The target was a DUF2187 domain-containing protein from Neobacillus piezotolerans, possibly just one domain of it: MAKKRAKIGDQISFTRKDCTCEGIVEIVRDSSVIVEVSKEFAERLGYDTPKTVVRHSNYSILASSETA

The starting binder was an antibody Fv: VH: EVQLVESGGGVVQPGRSLRLSCAASGFTFSDYNMHWVRQAPGKGPEWVAVITAVFNNKHSADSVKGRFTISRDNSFNTLYLQMNSLGPEDTAVYYCARDADSHRGPGFKAILGFWGQGTLVTVSS VL: QSVLTQPPSVSGAPGQRVTISCTGSSSLIGDDNTVHWYQQLPGRAPKLLIFDNNKRPSGVPDRFSGSKSGTSASLAITGLQTEDEAYYYCQSYDVFLSKVVFGGGTKVTVL

Predicted structure:
């Protein structure tokens, strides 16, 4: 089953260390997206910056930034 | 029509503090990442800080980190810049800028499509 | 420190074509970012001229165009007019550092 890819600006949901997390897509790569997450989430997971990488198979799109 | 109007600039002595405001209208303020950009006399723009719409994350230039704090009040459609420990190198026109276009586009592409007219901060002994 | 480098000035006669280069590291001009361009007339705030490498906002004439290749971006102005005399700045965004960077600017002079 082909899964729709997120676009830059989309809000996505994914799981990391048993937490359901949300991110805003900043980069779309061939296999993954780079997202900004809340600083609280980043601190909880030990990230130096509020950015993380999510494979296309590992997220759901919550809200699209696509315009009419 | 999108409008951004900065205020709070003035002449201050080194070491003092100043708070800038930017009144926003003509768009849903809470949907947009908002930036401060400054321009020293005779120089190009220097990005200062951003506050993101979804998570209220704050990012700033290394030159102001620890001294300047960006914040927003979405109920009053106002962006703020708290500037502490001001020095002569902070003398500039300070601009408020809106990220992205009139629809919620890519959140972090840093496309500064709308700028205010600026407010002048002069740090002088 | 990430830097975008532009020539300090370029010039051309009315009707001619001028180009402005913008070069930087792959973290500023590469596969993971796009370049935007701003025009600044004397005494005015910068105005968005080109975004996402080559797109024009509404109201910007098609004689302004942009491109990106490798770690370099370029703004071209064809049919140069006297009102094009201004400063032009490139700008990009380093996603991983969450930093916005402007170029040093290029003064365009119309001869």
């Amino acid at each position: 089953m082909a899964k729709k890819r997120a676009k830059i600006g989309d809000q996505i949901s994914f799981t990391r260390k048993d937490c359901t997390c949300e991110g805003i897509v900043e980069i779309v790569r061939d296999s993954s997206v780079i997202v900004e997450v809340s600083k609280e989430f980043a601190e909880r997971l030990g990230y130096d910056t509020p950015k993380t990488v999510v494979r296309h198979s590992n997220y759901s799109i919550l809200a699209s930034s696509e315009t009419a | 029509e999108v409008q951004l109007v900065e205020s709070g600039g003035g002449v201050v002595q080194p070491g003092r503090s100043l708070r800038l405001s930017c009144a926003a209208s003509g768009f849903t303020f809470s949907d947009y990442n908002m930036h401060w950009v400054r321009q020293a006399p005779g120089k190009g723009p220097e990005w200062v800080a951003v506050i993101t719409a979804v998570f209220n994350n704050k990012h700033s230039a290394d030159s102001v980190k620890g001294r300047f704090t960006i914040s927003r009040d979405n109920s009053f459609n106002t962006l703020y810049l708290q500037m502490n420990s001001l020095g002569p190198e902070d003398t500039a026109v300070y601009y408020c800028a809106r990220d992205a276009d009139s629809h919620r586009g890519p959140g972090f592409k840093a496309i500064l499509g709308f700028w205010g007219q600026g407010t002048l901060v002069t740090v002088s002994s | 420190q990430s830097v975008l480098t532009q020539p300090p000035s370029v010039s051309g006669a009315p009707g001619q074509r001028v180009t402005i280069s913008c070069t930087g590291s792959s973290s500023l001009i590469g596969d993971d970012n796009t370049v935007h361009w701003y025009q600044q007339l004397p005494g005015r705030a910068p105005k968005l001229l080109i975004f996402d490498n080559n797109k024009r906002p509404s109201g910007v004439p098609d004689r302004f165009s942009g491109s990106k290749s490798g770690t370099s971006a370029s703004l071209a102005i064809t049919g140069l007019q006297t009102e094009d005399e201004a400063y032009y700045y490139c700008q990009s965004y380093d996603v991983f550092l969450s930093k916005v960077v402007f170029g040093g600017g290029t003064k365009v002079t119309v001869l």

The site centred on target strands bearing hydrophobic Ile24, Ile27 and Ile34 and charged Glu26, Glu36 and Lys51, with Ile8, Arg29 and Pro50 in loops. CDR-H2 of the heavy chain (HC) covered Ile24 and Glu36, CDR-H3 reached Ile8 and Glu26, and the light chain (LC) met Ile27, Arg29, Ile34 and Lys51.

Binder residues are marked HC or LC and numbered sequentially along each chain, and unmarked residues are the target's. All structures, and all effects on binding, were computed rather than measured. Each step edited the baseline, the best design up to that point.

## Step 1

With HC Thr52Tyr/LC Asp32Glu, predicted binding was much weaker. HC Thr52 had grazed Glu36, while LC Asp32 had rested against Ile27 and formed a salt bridge with Arg29. The variant could not be placed reliably on the target. A rigid aromatic ring may fit poorly beside Glu36, but neither edit was tested alone.

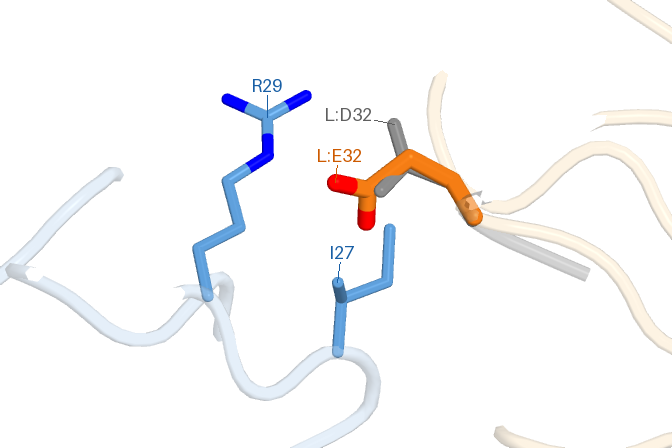
LC Asp32Glu overlaid on the baseline pose, with the old side chain gray, the new one orange, and target Ile27 and Arg29 blue. Dashes in these pictures mark polar contacts in a single prediction; the text goes by what most predictions agree on, which may be fewer bonds.

## Step 2

HC Phe108Pro/LC Ser98Asn left predicted binding essentially unchanged and was not kept. The proline lay against Ile8, whereas the phenylalanine had met Glu26. LC Asn98 preserved the hydrogen bond to Lys51 and added one to Thr49. Nearby, Glu36 switched its hydrogen bond from HC His59 to HC Thr52, so gains and losses may have cancelled.

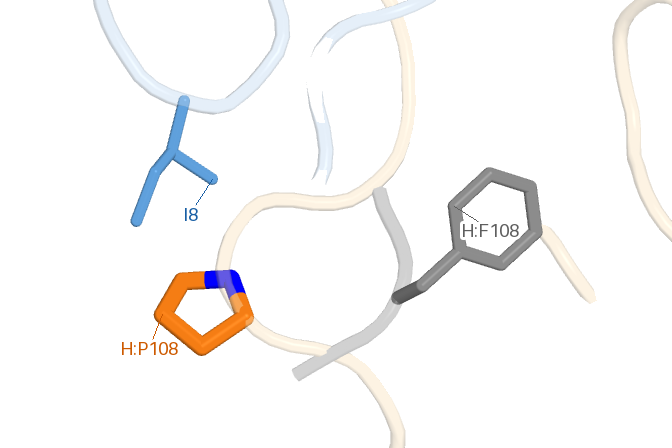
HC Phe108Pro beside target Ile8, with the old binder overlaid on the new pose.

## Step 3

HC His59Phe/HC Pro106Ser improved predicted binding and became the baseline. HC Phe59 stayed against Pro50 but gave up the histidine's hydrogen bond to Glu36, which bonded to HC Thr52 instead. A nonpolar ring plausibly suited the proline surface while the glutamate still had polar partners. HC Ser106, like the proline it replaced, only brushed the target, although it could have helped by changing the loop's flexibility.

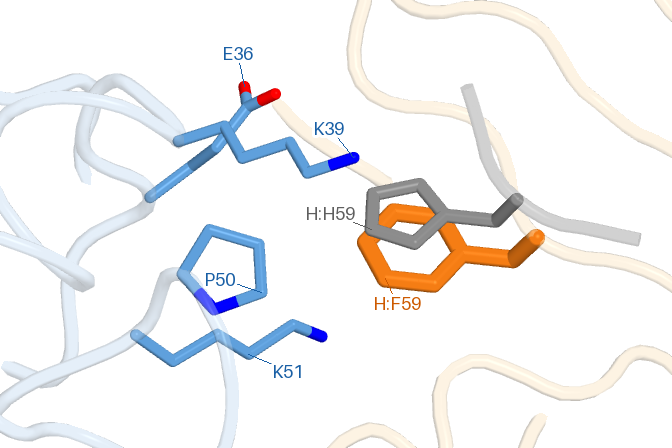
HC His59Phe with target Glu36, Lys39, Pro50 and Lys51.

## Step 4

The calculation strongly disfavored HC Asn57Asp/HC Phe108Met. HC Asn57 had hydrogen-bonded to Glu36 and the Val37 backbone, and HC Phe108 had leaned on Glu26. No dependable pose emerged. Aspartate would, however, replace a hydrogen-bond donor with a negative charge next to Glu36, a likely penalty.

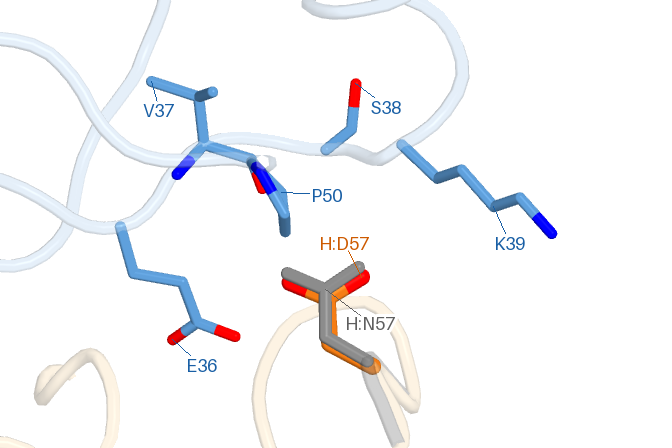
HC Asn57Asp overlaid on the baseline pose near target Glu36, Val37 and Pro50.

## Step 5

HC Phe108Gly/HC Lys109Leu sharply reduced predicted binding. The original side chains had contacted Glu26 and Ile8, respectively, and the variant's position was uncertain. Glycine removes the ring and loosens the backbone, which may have unsettled CDR-H3, though losing the lysine could also have mattered.

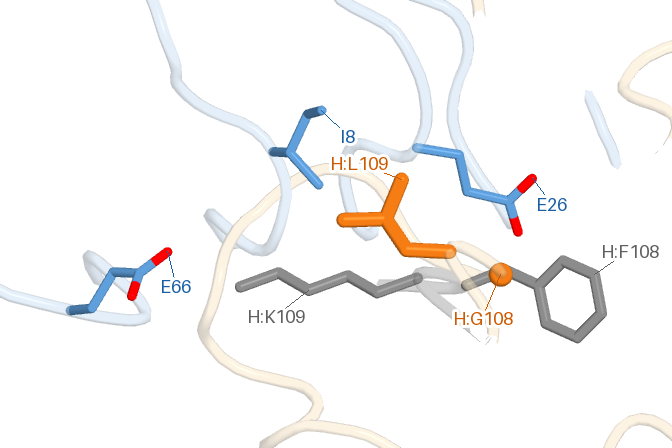
HC Phe108Gly/HC Lys109Leu overlaid on the baseline pose with target Ile8, Glu26 and Glu66.

## Step 6

HC Phe55Met/HC Phe108Asn was far inferior by the score. HC Phe55 had spread across Gly23, Ile24, Glu36, Val37 and Ser38, a surface that flexible methionine might cover less well than a flat ring. The ring against Glu26 disappeared too, and no trustworthy pose was available to show which loss mattered.

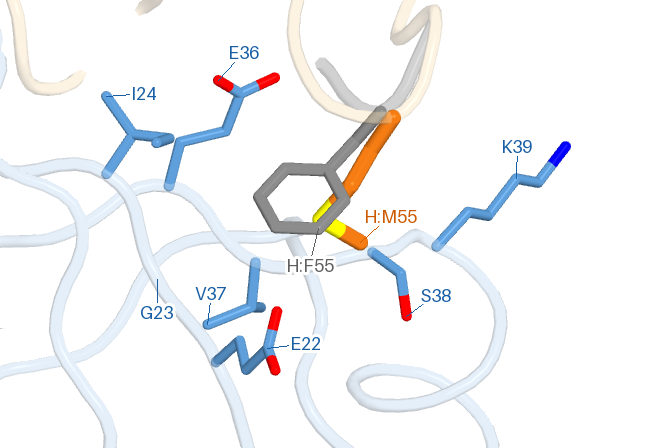
HC Phe55Met overlaid on the baseline pose near target Gly23, Ile24, Val37 and Ser38.

## Step 7

For HC Phe59Trp/LC Val95Ile, the predicted effect was strongly negative. HC Phe59 had sat against Pro50, and LC Val95 against Ile27, with its backbone hydrogen-bonded to Lys51. Both edits added bulk, so crowding was possible, but the new complex was too uncertain to show it.

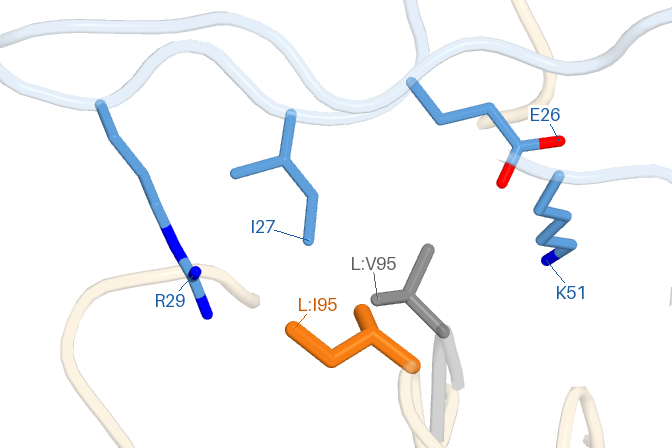
LC Val95Ile overlaid on the baseline pose with target Glu26, Ile27, Arg29 and Lys51.

## Step 8

With HC Thr52Lys/LC Phe96Met, predicted binding was stronger, and both edits were carried forward. Where threonine had hydrogen-bonded to Glu36, HC Lys52 formed salt bridges with both Glu26 and Glu36. Reaching this acidic pair probably outweighed the repulsion from the target's nearby Lys51. LC Met96 kept the contact with Ile34 and traded Arg29 for Lys51, so it may have shared in the gain.

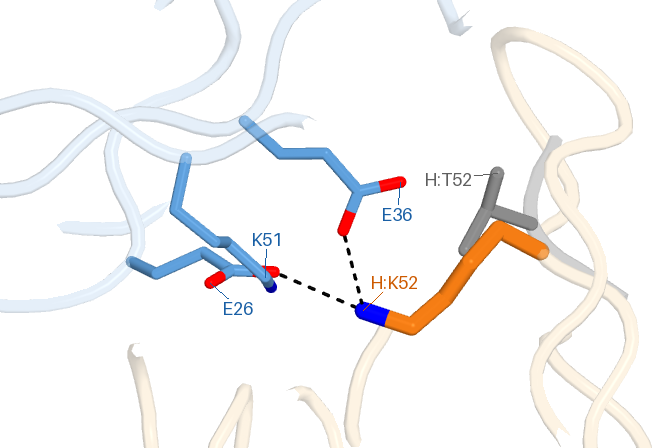
HC Thr52Lys with target Glu26, Glu36 and Lys51.

## Step 9

HC Val54Ile/LC Val95Ile had a roughly neutral predicted effect, and the baseline stayed. HC Ile54 met Ile24 just as valine had. LC Ile95 remained on Ile27, adding contact with Glu26 and a backbone hydrogen bond to Lys51 without evident benefit. Its tolerance here suggested that tryptophan had been the larger problem in step 7.

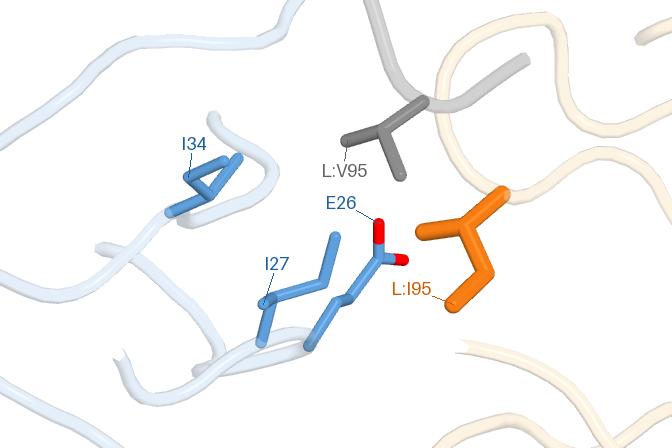
LC Val95Ile with target Glu26, Ile27 and Ile34.

## Step 10

Predicted binding was greatly reduced by HC Arg104Lys/LC Ser98Pro. HC Arg104 had skimmed Ser65, and the lysine found no consistent partner. LC Pro98 pressed more closely on Lys51 than serine had, but the binder shifted. HC Asn57 lost its hydrogen bond to the Lys39 backbone, and HC Phe59 left Glu36. Proline's constrained backbone may have driven the move, which new contacts elsewhere apparently did not offset.

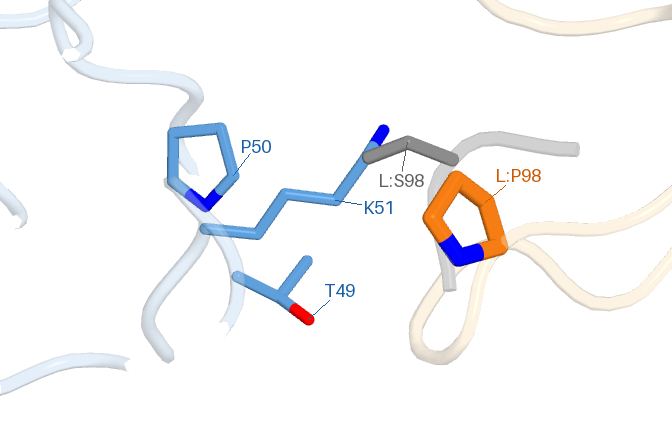
LC Ser98Pro with target Thr49, Pro50 and Lys51.

## Step 11

HC Phe108Tyr/LC Asp32Glu was favored by the calculation and became the baseline. HC Phe108 had by then only a glancing contact with Glu26, whereas tyrosine settled onto Ile8, Gly9 and Ile24. The same loop also engaged Glu66, through a backbone-to-backbone hydrogen bond from HC His103 and a salt bridge from HC Arg104.

LC Glu32 kept the aspartate's contacts with Ile27 and Arg29, making a better-seated CDR-H3 the likelier, though unproven, explanation. Tolerance of this glutamate also cast suspicion on HC Thr52Tyr in step 1.

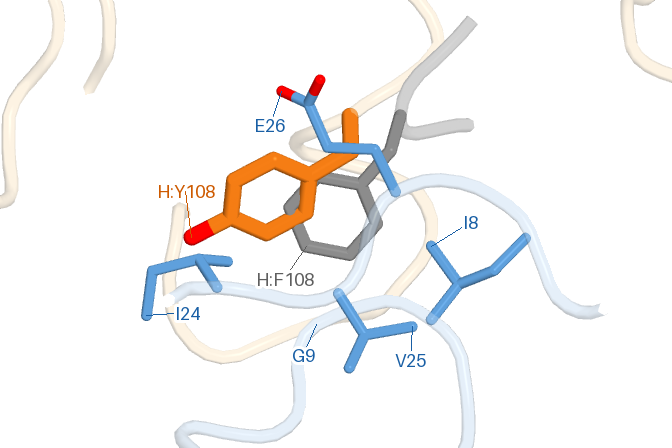
HC Phe108Tyr with target Ile8, Gly9, Ile24 and Glu26.

## Step 12

HC Val54Phe/LC Met96Asp made predicted binding far weaker. The old side chains had rested on Ile24 and Ile34, respectively. In the altered pose, HC Phe54 met Ile27, LC Asp96 formed a salt bridge with Arg16, and HC Phe55 lost Ile24. A charge facing hydrophobic Ile34, extra bulk at Ile24, or both may have displaced the binder.

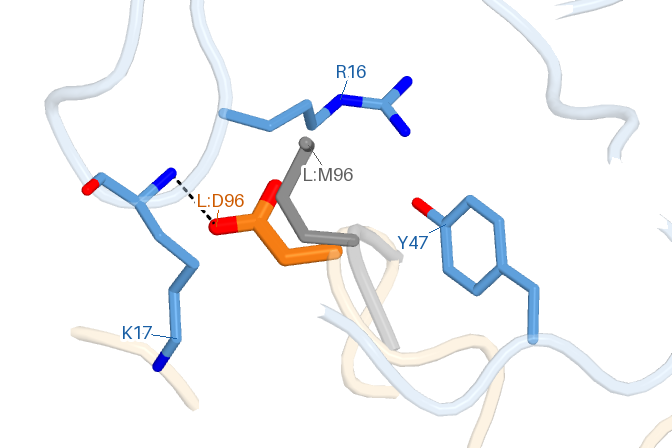
LC Met96Asp with target Arg16, Lys17 and Tyr47, the old binder overlaid on the new pose.

## Step 13

By the score, HC Val54Leu/LC Tyr93Asp was markedly inferior. HC Val54 had contacted Ile24, while LC Tyr93 had lightly touched Glu26 and Lys51. With no reliable placement for the variant, contacts could not explain the result. Aspartate might have repelled Glu26, or leucine might have fitted worse than beta-branched valine and isoleucine.

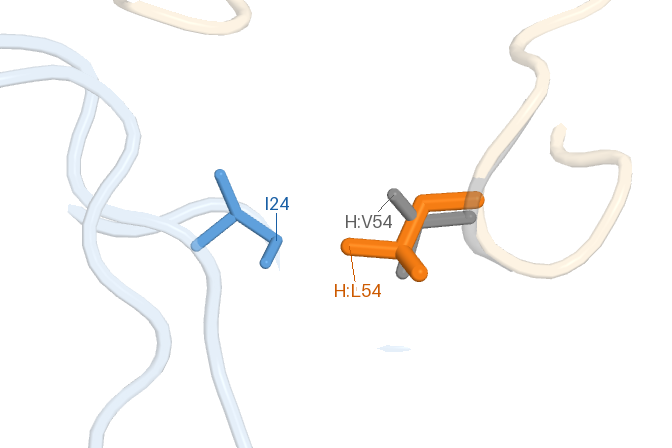
HC Val54Leu overlaid on the baseline pose beside target Ile24.

## Step 14

HC Phe55Tyr/LC Glu32Met had a large negative predicted effect. Tyrosine covered the same residues as phenylalanine, and methionine still touched Ile27, but the salt bridge to Arg29 was gone. That lost charge pair was the most apparent explanation, although burying the tyrosine's hydroxyl could also have carried a cost.

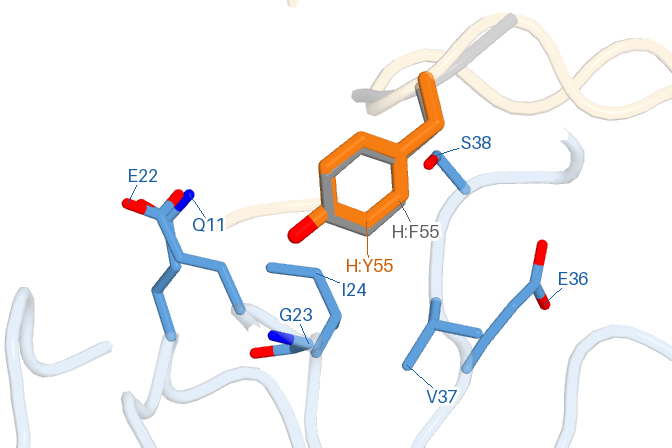
HC Phe55Tyr with target Gly23, Ile24, Val37 and Ser38.

## Step 15

HC Asn57Arg/HC Arg104His was heavily disfavored by the calculation. HC Asn57 had hydrogen-bonded to Glu36 and the backbones of Val37 and Lys39, and HC Arg104 had paired with Glu66. The new pose was unresolved. Arginine was perhaps too long for the asparagine's niche, and a mostly neutral histidine would be a poor partner for Glu66.

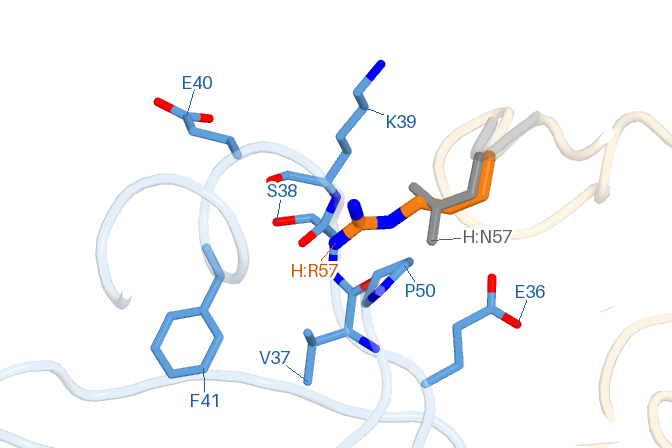
HC Asn57Arg overlaid on the baseline pose near target Glu36 through Phe41 and Pro50.

## Step 16

Predicted binding was much weaker for HC Asn57Arg/HC Tyr108Asp. The asparagine's amide was again removed, and a small acid replaced the ring covering Ile8, Gly9 and Ile24. No convincing complex resulted. The repeated drop with HC Arg57 made it suspect, though its partner edit could have been harmful each time.

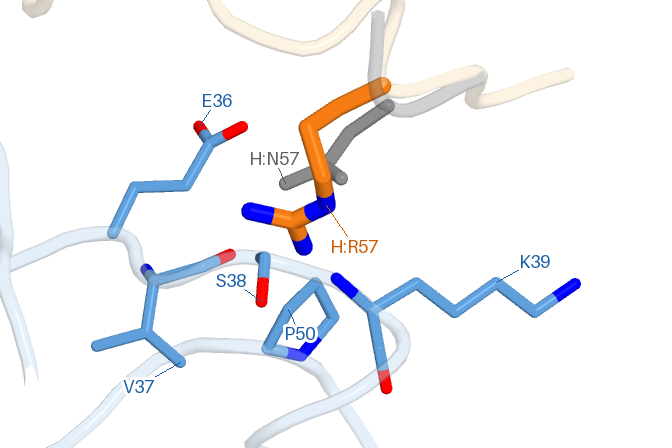
HC Asn57Arg overlaid on the baseline pose near target Glu36, Val37, Lys39 and Pro50.

## The resulting design

The best design came from step 11. It carried HC Thr52Lys/His59Phe/Pro106Ser/Phe108Tyr and LC Asp32Glu/Phe96Met, and its predicted binding was far stronger than at the start, with a confidently modelled interface.

Its sequence was: VH: EVQLVESGGGVVQPGRSLRLSCAASGFTFSDYNMHWVRQAPGKGPEWVAVIKAVFNNKFSADSVKGRFTISRDNSFNTLYLQMNSLGPEDTAVYYCARDADSHRGSGYKAILGFWGQGTLVTVSS VL: QSVLTQPPSVSGAPGQRVTISCTGSSSLIGDENTVHWYQQLPGRAPKLLIFDNNKRPSGVPDRFSGSKSGTSASLAITGLQTEDEAYYYCQSYDVMLSKVVFGGGTKVTVL

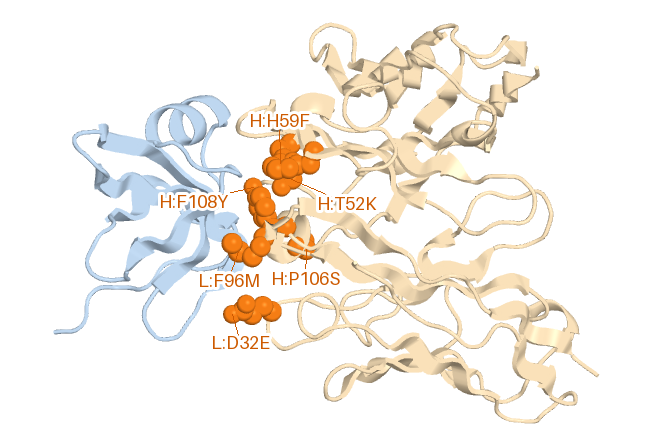
The whole final complex, with the target pale blue, the binder pale orange and side chains that differ from the start as orange spheres.

## What this target wants

Because edits came in pairs, preferences at single positions remain inferences. In CDR-H2, the predictions favored a long, positive side chain at HC 52 to reach Glu26 and Glu36, and a neutral amide at HC 57 to bond with Glu36 and the adjoining backbone. Around these they favored nonpolar cover: valine or isoleucine at HC 54 on Ile24, and phenylalanine both at HC 55, over Gly23 and Val37, and at HC 59, on Pro50.

In CDR-H3, they favored tyrosine at HC 108 across Ile8, Gly9 and Ile24, with arginine at HC 104 facing Glu66. The light chain did best with an acid at LC 32 for Arg29, hydrophobic side chains at LC 95 and LC 96 for Ile27 and Ile34, and a small hydrogen-bonding residue at LC 98 for Lys51.

The calculations disfavored designs that put larger rings at HC 52, 54 or 59, placed a charge at HC 57, set acids on the hydrophobic patches, removed the partner of Arg29, or introduced proline at LC 98.